Designing a minibinder against a DUF3127 protein

A tryptophan on a beta strand, with a phenylalanine and several arginines nearby, marks this site on a DUF3127 domain-containing protein from Bacteroidota. The binder is a helical protein of 65 residues. All structures and outcomes here are computed, and none has been checked by experiment.

Target sequence: MFEITGVLKLKKDEQKVSDTFKKREFVLTDNSSNYPQHILFQLTNDRCSRLDEFNPGDGMKVSFFIRGREWQSKEGQIRYFTSLDAWKVERAGEKTSGSDNSSSKAETQTADSLPADEHDDLPF

Starting binder: GPEEEEERAYANMIFFTQVIPVILEENGGDAEAARRDNREAMIREGLSEYLIEDLLEAFDIKVAQ

Folding the sequences together gives this model.
């Protein structure tokens, strides 16, 4: 399970892939190094709408799978495919660079994976 | 559980749509040959006939673009 925080650079339009499958690509700029990385992610199906509340320039934390498989041609040539499949997007980043700290920390991260009220039945 | 099966279906959908341009290239742009190769690979991976037909629709949509 992977997480990355960055700035939303680009939202692409939703694409129909099949009658049962749709996707939405977006680009996150990773500011963690001296050389910015522009990283392509995708959301699938019901997750596509989760990007609607974000605009380019917003700080985002992205939780994702790294998916990779190999493809072998009939002639035996092997190619590798990688995708970064986001399953959760949440607001982040701006509270450290210019936003006020409306709460002292990102309690939403703890609430999403751990009980926010500490009274939930999660294994925490 | 159900989430694991759903994520596996998503992973297969993503992968087999990613390979479409490559399979086309390997078949010299022959869409019918590439479609057949894609179907054969899906069968070898053990995908259900329902999912295979859905992925072949994705192939046809992608080629039409």
């Amino acid at each position: 399970m992977f997480e990355i925080t960055g700035v939303l650079k680009l939202k692409k339009d939703e694409q129909k892939v099949s009658d049962t499958f749709k996707k939405r690509e977006f680009v996150l700029t990773d500011n963690s190094s001296n050389y910015p990385q522009h990283i392509l992610f995708q959301l699938t199906n019901d997750r596509c709408s989760r990007l609607d509340e974000f605009n380019p320039g917003d700080g985002m934390k992205v939780s994702f799978f790294i998916r990779g498989r190999e493809w072998q041609s009939k002639e035996g040539q092997i190619r590798y495919f990688t995708s970064l499949d986001a399953w959760k997007v949440e607001r982040a980043g701006e509270k450290t660079s210019g936003s006020d700290n409306s709460s002292s920390k990102a309690e939403t991260q703890t609430a999403d994976s751990l009980p926010a009220d500490e009274h939930d039945d999660l294994p925490f | 559980g159900p989430e694991e099966e759903e994520e596996r279906a998503y992973a297969n959908m993503i992968f087999f749509t990613q390979v479409i341009p490559v399979i086309l290239e390997e078949n010299g742009g022959d869409a019918e040959a590439a479609r057949r190769d894609n179907r054969e690979a899906m069968i070898r991976e053990g995908l259900s006939e329902y999912l295979i037909e859905d992925l072949l629709e994705a192939f046809d949509i992608k080629v039409a673009q």

Labels such as W71 refer to the target, while binder residues go by position. Each mutant is built from and compared with the incumbent, the best design so far, and its edits are kept only if it ranks higher.

Problem: What happens with E to I at position 7 and E to M at position 25? Both glutamates lie on helix 1. The first forms salt bridges with R47 and R67 and touches F65, and the second pairs with R79.

Solution: The mutant ranks far worse, and no reliable bound structure emerges. Trading two acids for hydrophobic side chains probably suits these arginines poorly.

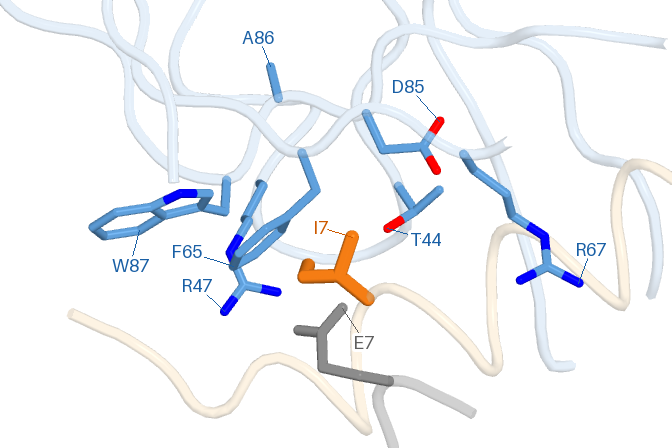
E to I at position 7 near R47, F65 and R67, with the old side chain gray, the new one orange and target residues blue. These views use one predicted model apiece and draw its polar contacts as dashes; the text counts only contacts that most of the models share.

Problem: How do V to I at position 22 and E to Y at position 57 fare? The valine rests on R79 and F81, while the glutamate, on helix 3, sits against the similarly charged D19.

Solution: They rank lower. Both new residues keep the same neighbors, and the aspartate at position 54 gains a backbone hydrogen bond to D19 while approaching its negative charge. The repulsion may simply have moved.

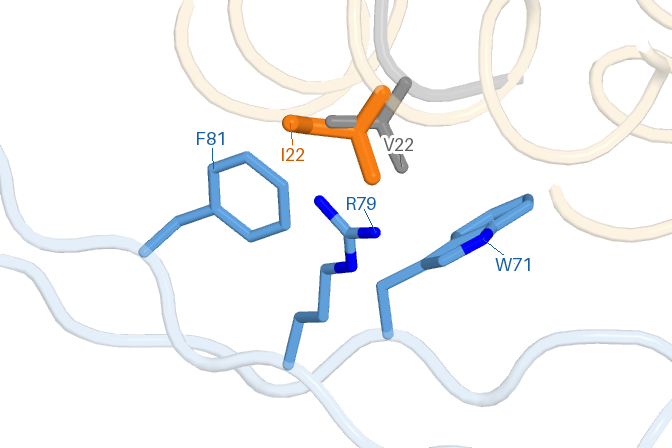
V to I at position 22, with W71, R79 and F81.

Problem: What about Q to N at position 18 with E to Q at position 26? The glutamine lies against F81 and hydrogen bonds to the T82 backbone. The glutamate hydrogen bonds to W71 and touches S73.

Solution: This mutant is predicted to bind worse. Position 26 keeps its contacts, but the asparagine, one carbon shorter, appears unable to reach T82 and only grazes F81.

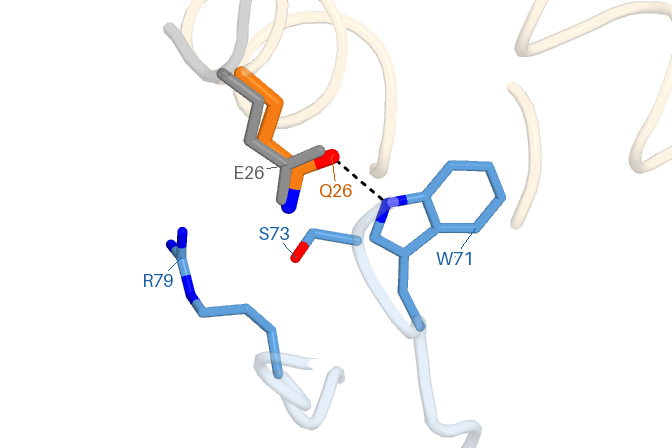
E to Q at position 26, with W71, S73 and R79.

Problem: What follows from I to P at position 14, which touches D85, and D to A at position 37, whose acid pairs with K74 from helix 2?

Solution: The design ranks worse. Proline touches Q42, alanine makes no lasting contact, and position 7 loses both salt bridges. Proline lacks a backbone NH and may distort helix 1, adding to the loss at K74.

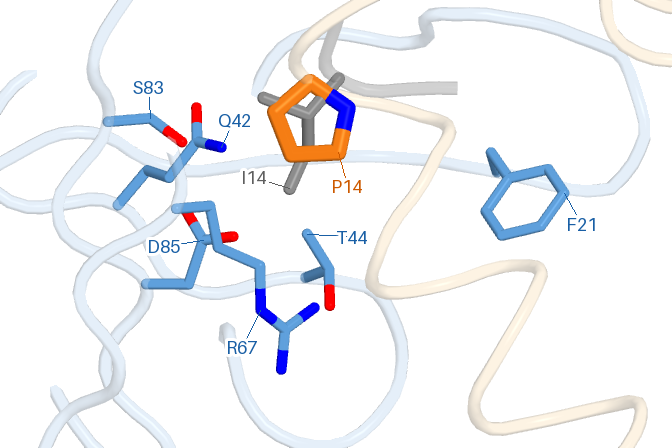
I to P at position 14, with Q42, R67 and D85.

Problem: How does the binder take F to Q at position 15 and I to R at position 61? The phenylalanine nestles among R69, E70, W71 and F81, whereas the isoleucine merely brushes K16, V17 and S18.

Solution: It ranks lower. Glutamine keeps R69 and hydrogen bonds to the G68 backbone, but leaves both aromatic rings. Arginine pairs with D19 yet sits near the positive K16. The new polar contacts probably cannot replace the aromatic packing.

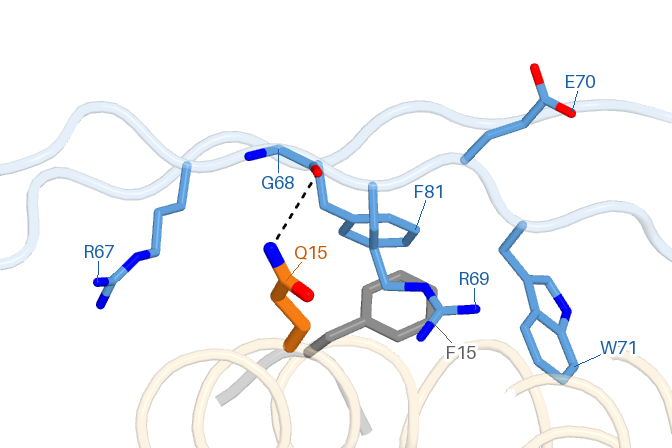
F to Q at position 15, with G68, R69, W71 and F81.

Problem: What comes of T to V at position 17, which touches V17, and V to W at position 19, which lies against W71 and F81?

Solution: The mutant ranks far lower, with no trustworthy docking. The first edit barely changes size, so the likelier trouble is a bulky tryptophan crowding the target's rings.

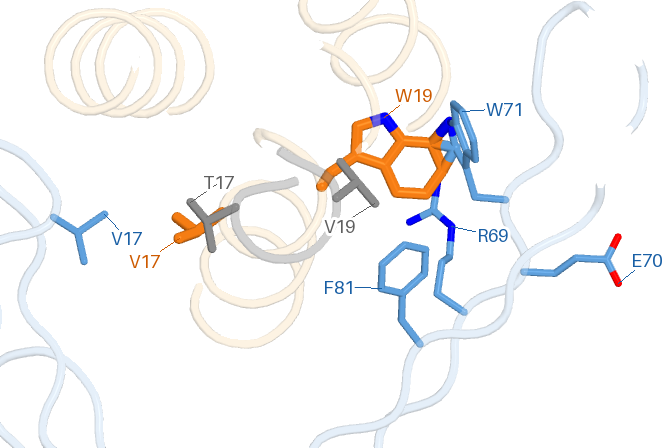
T to V at position 17 and V to W at position 19, with V17, W71 and F81.

Problem: What is the effect of I to R at position 14 and I to D at position 23? These isoleucines touch D85 and W71, respectively.

Solution: Predicted binding is far worse, and the binder's placement becomes uncertain. Arginine could in principle pair with D85, but R67 is also near, and aspartate offers little greasy surface to W71. Either edit could be responsible.

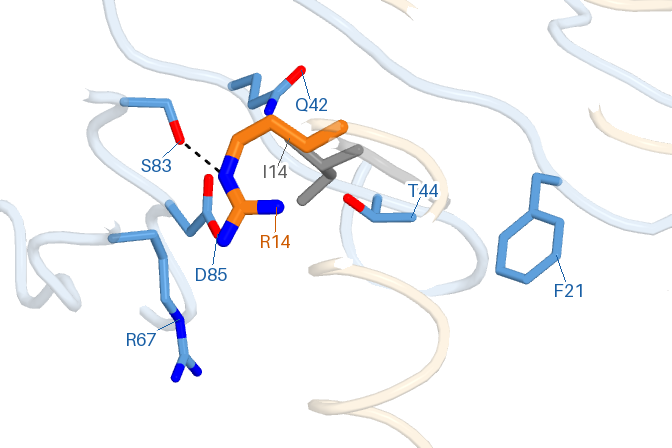
I to R at position 14, with R67, S83 and D85.

Problem: Where do E to D at position 7 and I to P at position 61 lead? The glutamate reaches R47, F65 and R67, and the isoleucine skims K16, V17 and S18.

Solution: The mutant ranks far worse and yields no dependable complex. Aspartate keeps the charge but shortens the reach, while proline may disrupt the end of helix 3.

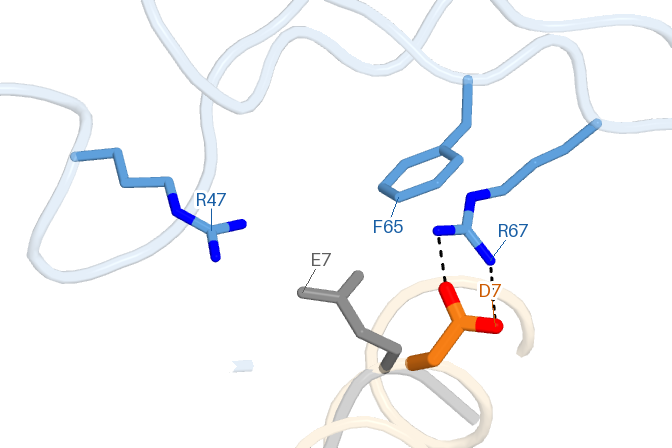
E to D at position 7, with R47, F65 and R67.

Problem: How do I to F at position 23, against W71, and E to Q at position 45, salt-bridged to R69 from helix 2, compare?

Solution: They rank worse. Phenylalanine still touches W71, but position 26 loses its hydrogen bond there, and the neutral glutamine hardly meets R69. Extra bulk and lost charge are both plausible costs.

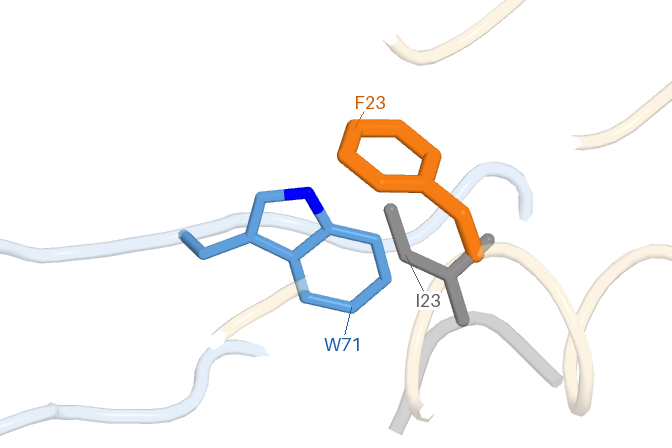
I to F at position 23, with W71.

Problem: What if V to W at position 19 comes with E to L at position 25? The valine touches W71 and F81, and the glutamate pairs with R79.

Solution: The result ranks far lower, without a credible binding arrangement. Two mutants with this tryptophan now share that outcome, which suggests crowding, though removing the acid may contribute.

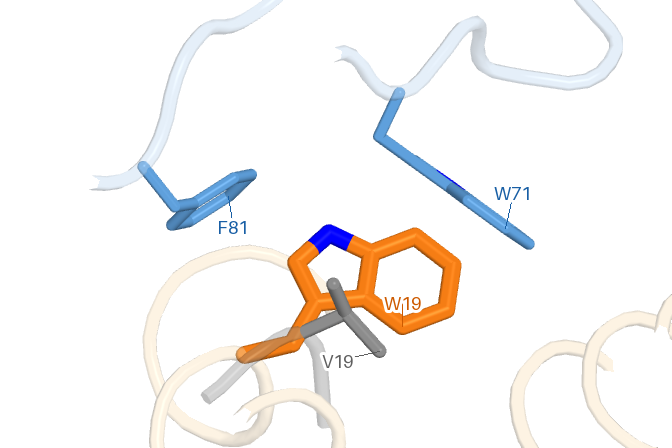
V to W at position 19, with W71 and F81.

Problem: What do Y to F at position 10 and N to K at position 12 do? The tyrosine leans on F21 and N45, and the asparagine hydrogen bonds to R69.

Solution: The mutant is predicted to bind worse. Both new side chains make only glancing contact. Lysine gives up the hydrogen bond and brings positive charge toward an arginine, a likely mismatch.

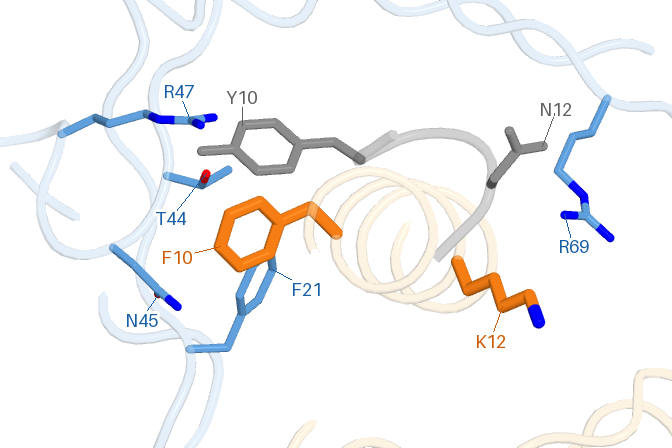
Y to F at position 10 and N to K at position 12, with F21, N45 and R69.

Problem: What happens with V to F at position 22 and E to Q at position 57? The valine touches R79 and F81, and the glutamate lies against the acidic D19.

Solution: The mutant ranks better and becomes the incumbent. Phenylalanine adds W71 to its neighbors, while glutamine touches S18 and hydrogen bonds to both the side chain and backbone of D19. Wider aromatic packing and relief of repulsion may each help, even though position 25 loses its bridge to R79.

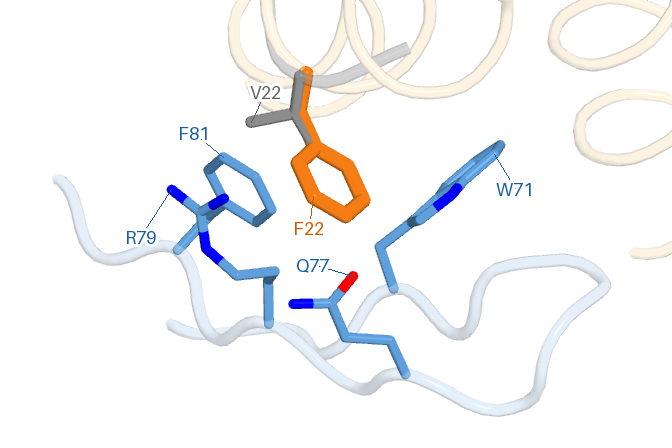
V to F at position 22, with W71, R79 and F81.

Problem: How about Y to W at position 10 and D to E at position 54? The tyrosine now touches F21, N45 and R47. The aspartate, on helix 3, hydrogen bonds to S18 and T20.

Solution: This pair ranks lower. Glutamate keeps those bonds, and tryptophan touches F21 and T44, but position 7 leaves F65 and position 14 leaves T44 and D85. The larger ring may nudge helix 1 away.

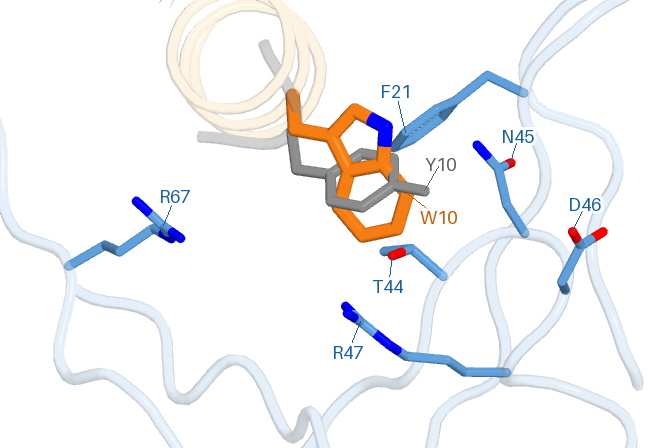
Y to W at position 10, with F21, T44, N45 and R47.

Problem: What results from F to K at position 22 and E to D at position 45? The ring contacts W71, R79 and F81, and the glutamate pairs with R69.

Solution: The mutant ranks far worse, and its bound position cannot be trusted. Lysine would replace aromatic packing with a positive charge beside R79, and aspartate may fall short of R69.

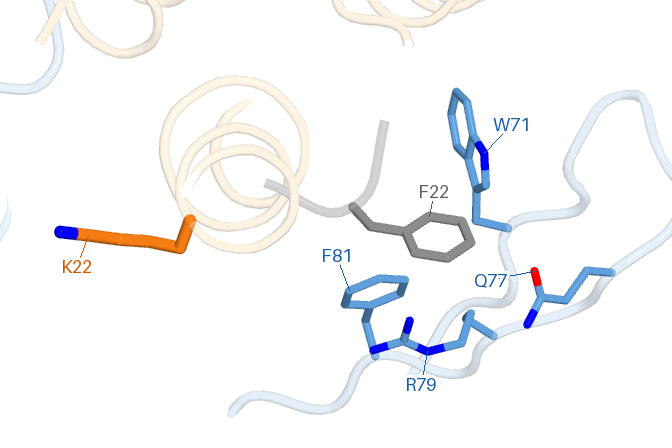
F to K at position 22, overlaid on the incumbent's pose, with W71, R79 and F81.

Problem: How do I to V at position 23, against W71, and D to E at position 37, paired with K74, turn out?

Solution: The mutant ranks higher and takes over as the incumbent. Valine still touches W71. The longer glutamate lies against W71 and K74, with a hydrogen bond to the K74 backbone replacing the salt bridge. The smaller valine may leave room for it.

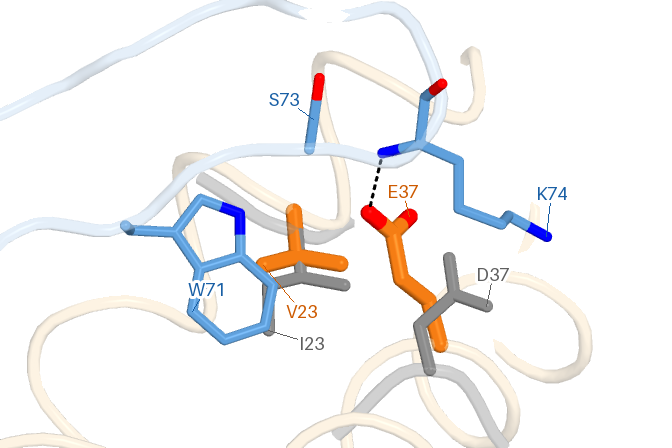
I to V at position 23 and D to E at position 37, with W71, S73 and K74.

Problem: What about Y to T at position 10, which touches F21 and N45, and A to D at position 11, which rests on R67?

Solution: Predicted binding is better, and both edits join the incumbent. Threonine keeps F21, and aspartate bridges R67 and R69. Position 14 also meets R67, while position 7 lets go of R47. The double salt bridge is a plausible driver, though the smaller threonine may help too.

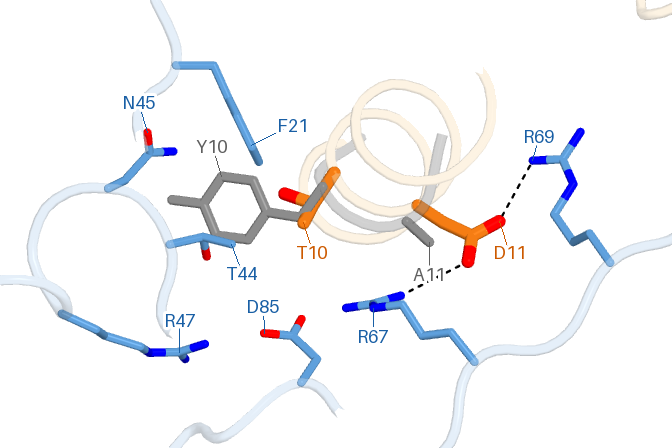
Y to T at position 10 and A to D at position 11, with F21, R67 and R69.

Problem: What follows from D to Y at position 11, which bridges R67 and R69, and V to M at position 19, which touches W71 and F81?

Solution: The mutant ranks far lower. Tyrosine lies against both arginines and hydrogen bonds to the G68 backbone, but cannot supply their countercharge. Methionine keeps both aromatic neighbors, yet position 16 loses W71, perhaps another sign of crowding.

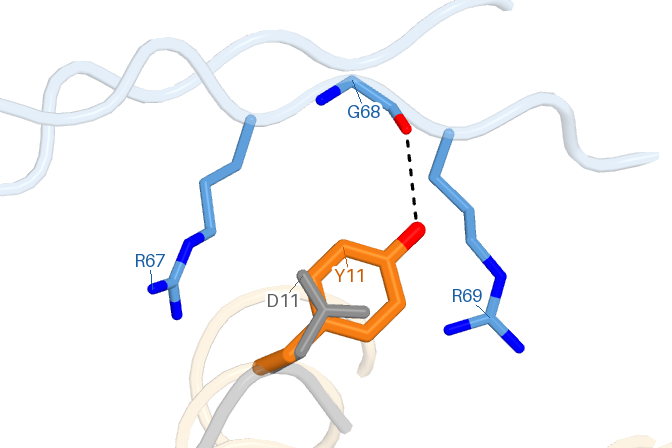
D to Y at position 11, with R67, G68 and R69.

Problem: How do M to I at position 13 and I to Q at position 61 fare? The methionine spans V17 and F21, and the isoleucine now rests on K16.

Solution: They rank worse. The new isoleucine reaches only F21, the new glutamine has no stable partner, and position 57 loses S18 and both hydrogen bonds to D19. Less hydrophobic contact probably loosens this edge.

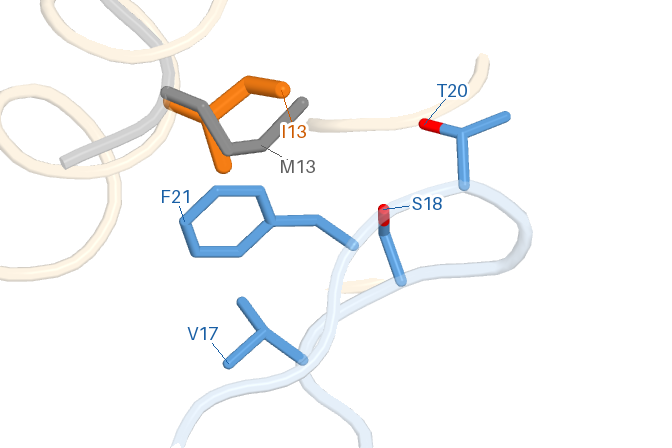
M to I at position 13, with V17 and F21.

The best design ranks far better than the start and has a confidently predicted interface. It carries six edits: Y to T at position 10, A to D at 11, V to F at 22, I to V at 23, D to E at 37 and E to Q at 57.

Final binder: GPEEEEERATDNMIFFTQVIPFVLEENGGDAEAARRENREAMIREGLSEYLIEDLLQAFDIKVAQ

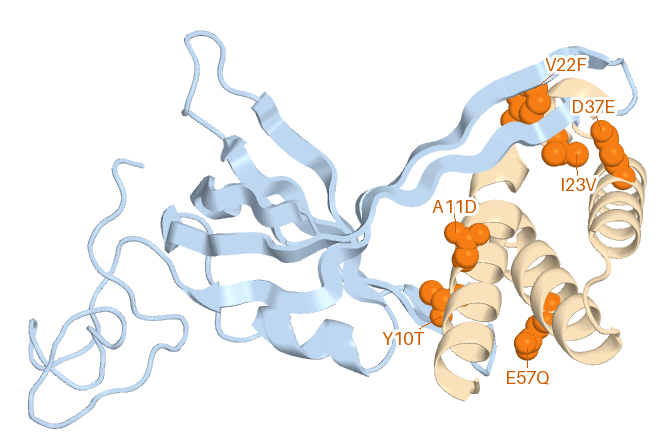
The final complex, with the target pale blue, the binder pale orange and side chains that differ from the start as orange spheres.

Because the edits come in pairs, individual preferences remain inferences. The predictions favor a hydrophobic center on helix 1, with phenylalanines at positions 15 and 22 and valine at 19 against W71 and F81, and valine at 23 against W71. Around it they favor acids at 7, 11 and 45 for R67 and R69, asparagine at 12 for R69, glutamine at 18 for the T82 backbone, and glutamate at 37 for W71 and K74.

Toward the other edge, they favor a small threonine at 10 and methionine at 13 against F21, isoleucine at 14 and 61, aspartate at 54 for S18 and T20, and neutral glutamine at 57 beside D19. They disfavor extra bulk at 10, 19 and 23, polar replacements in the hydrophobic center, positive charges facing the arginines, shorter acids at 7 and 45, and proline within the helices.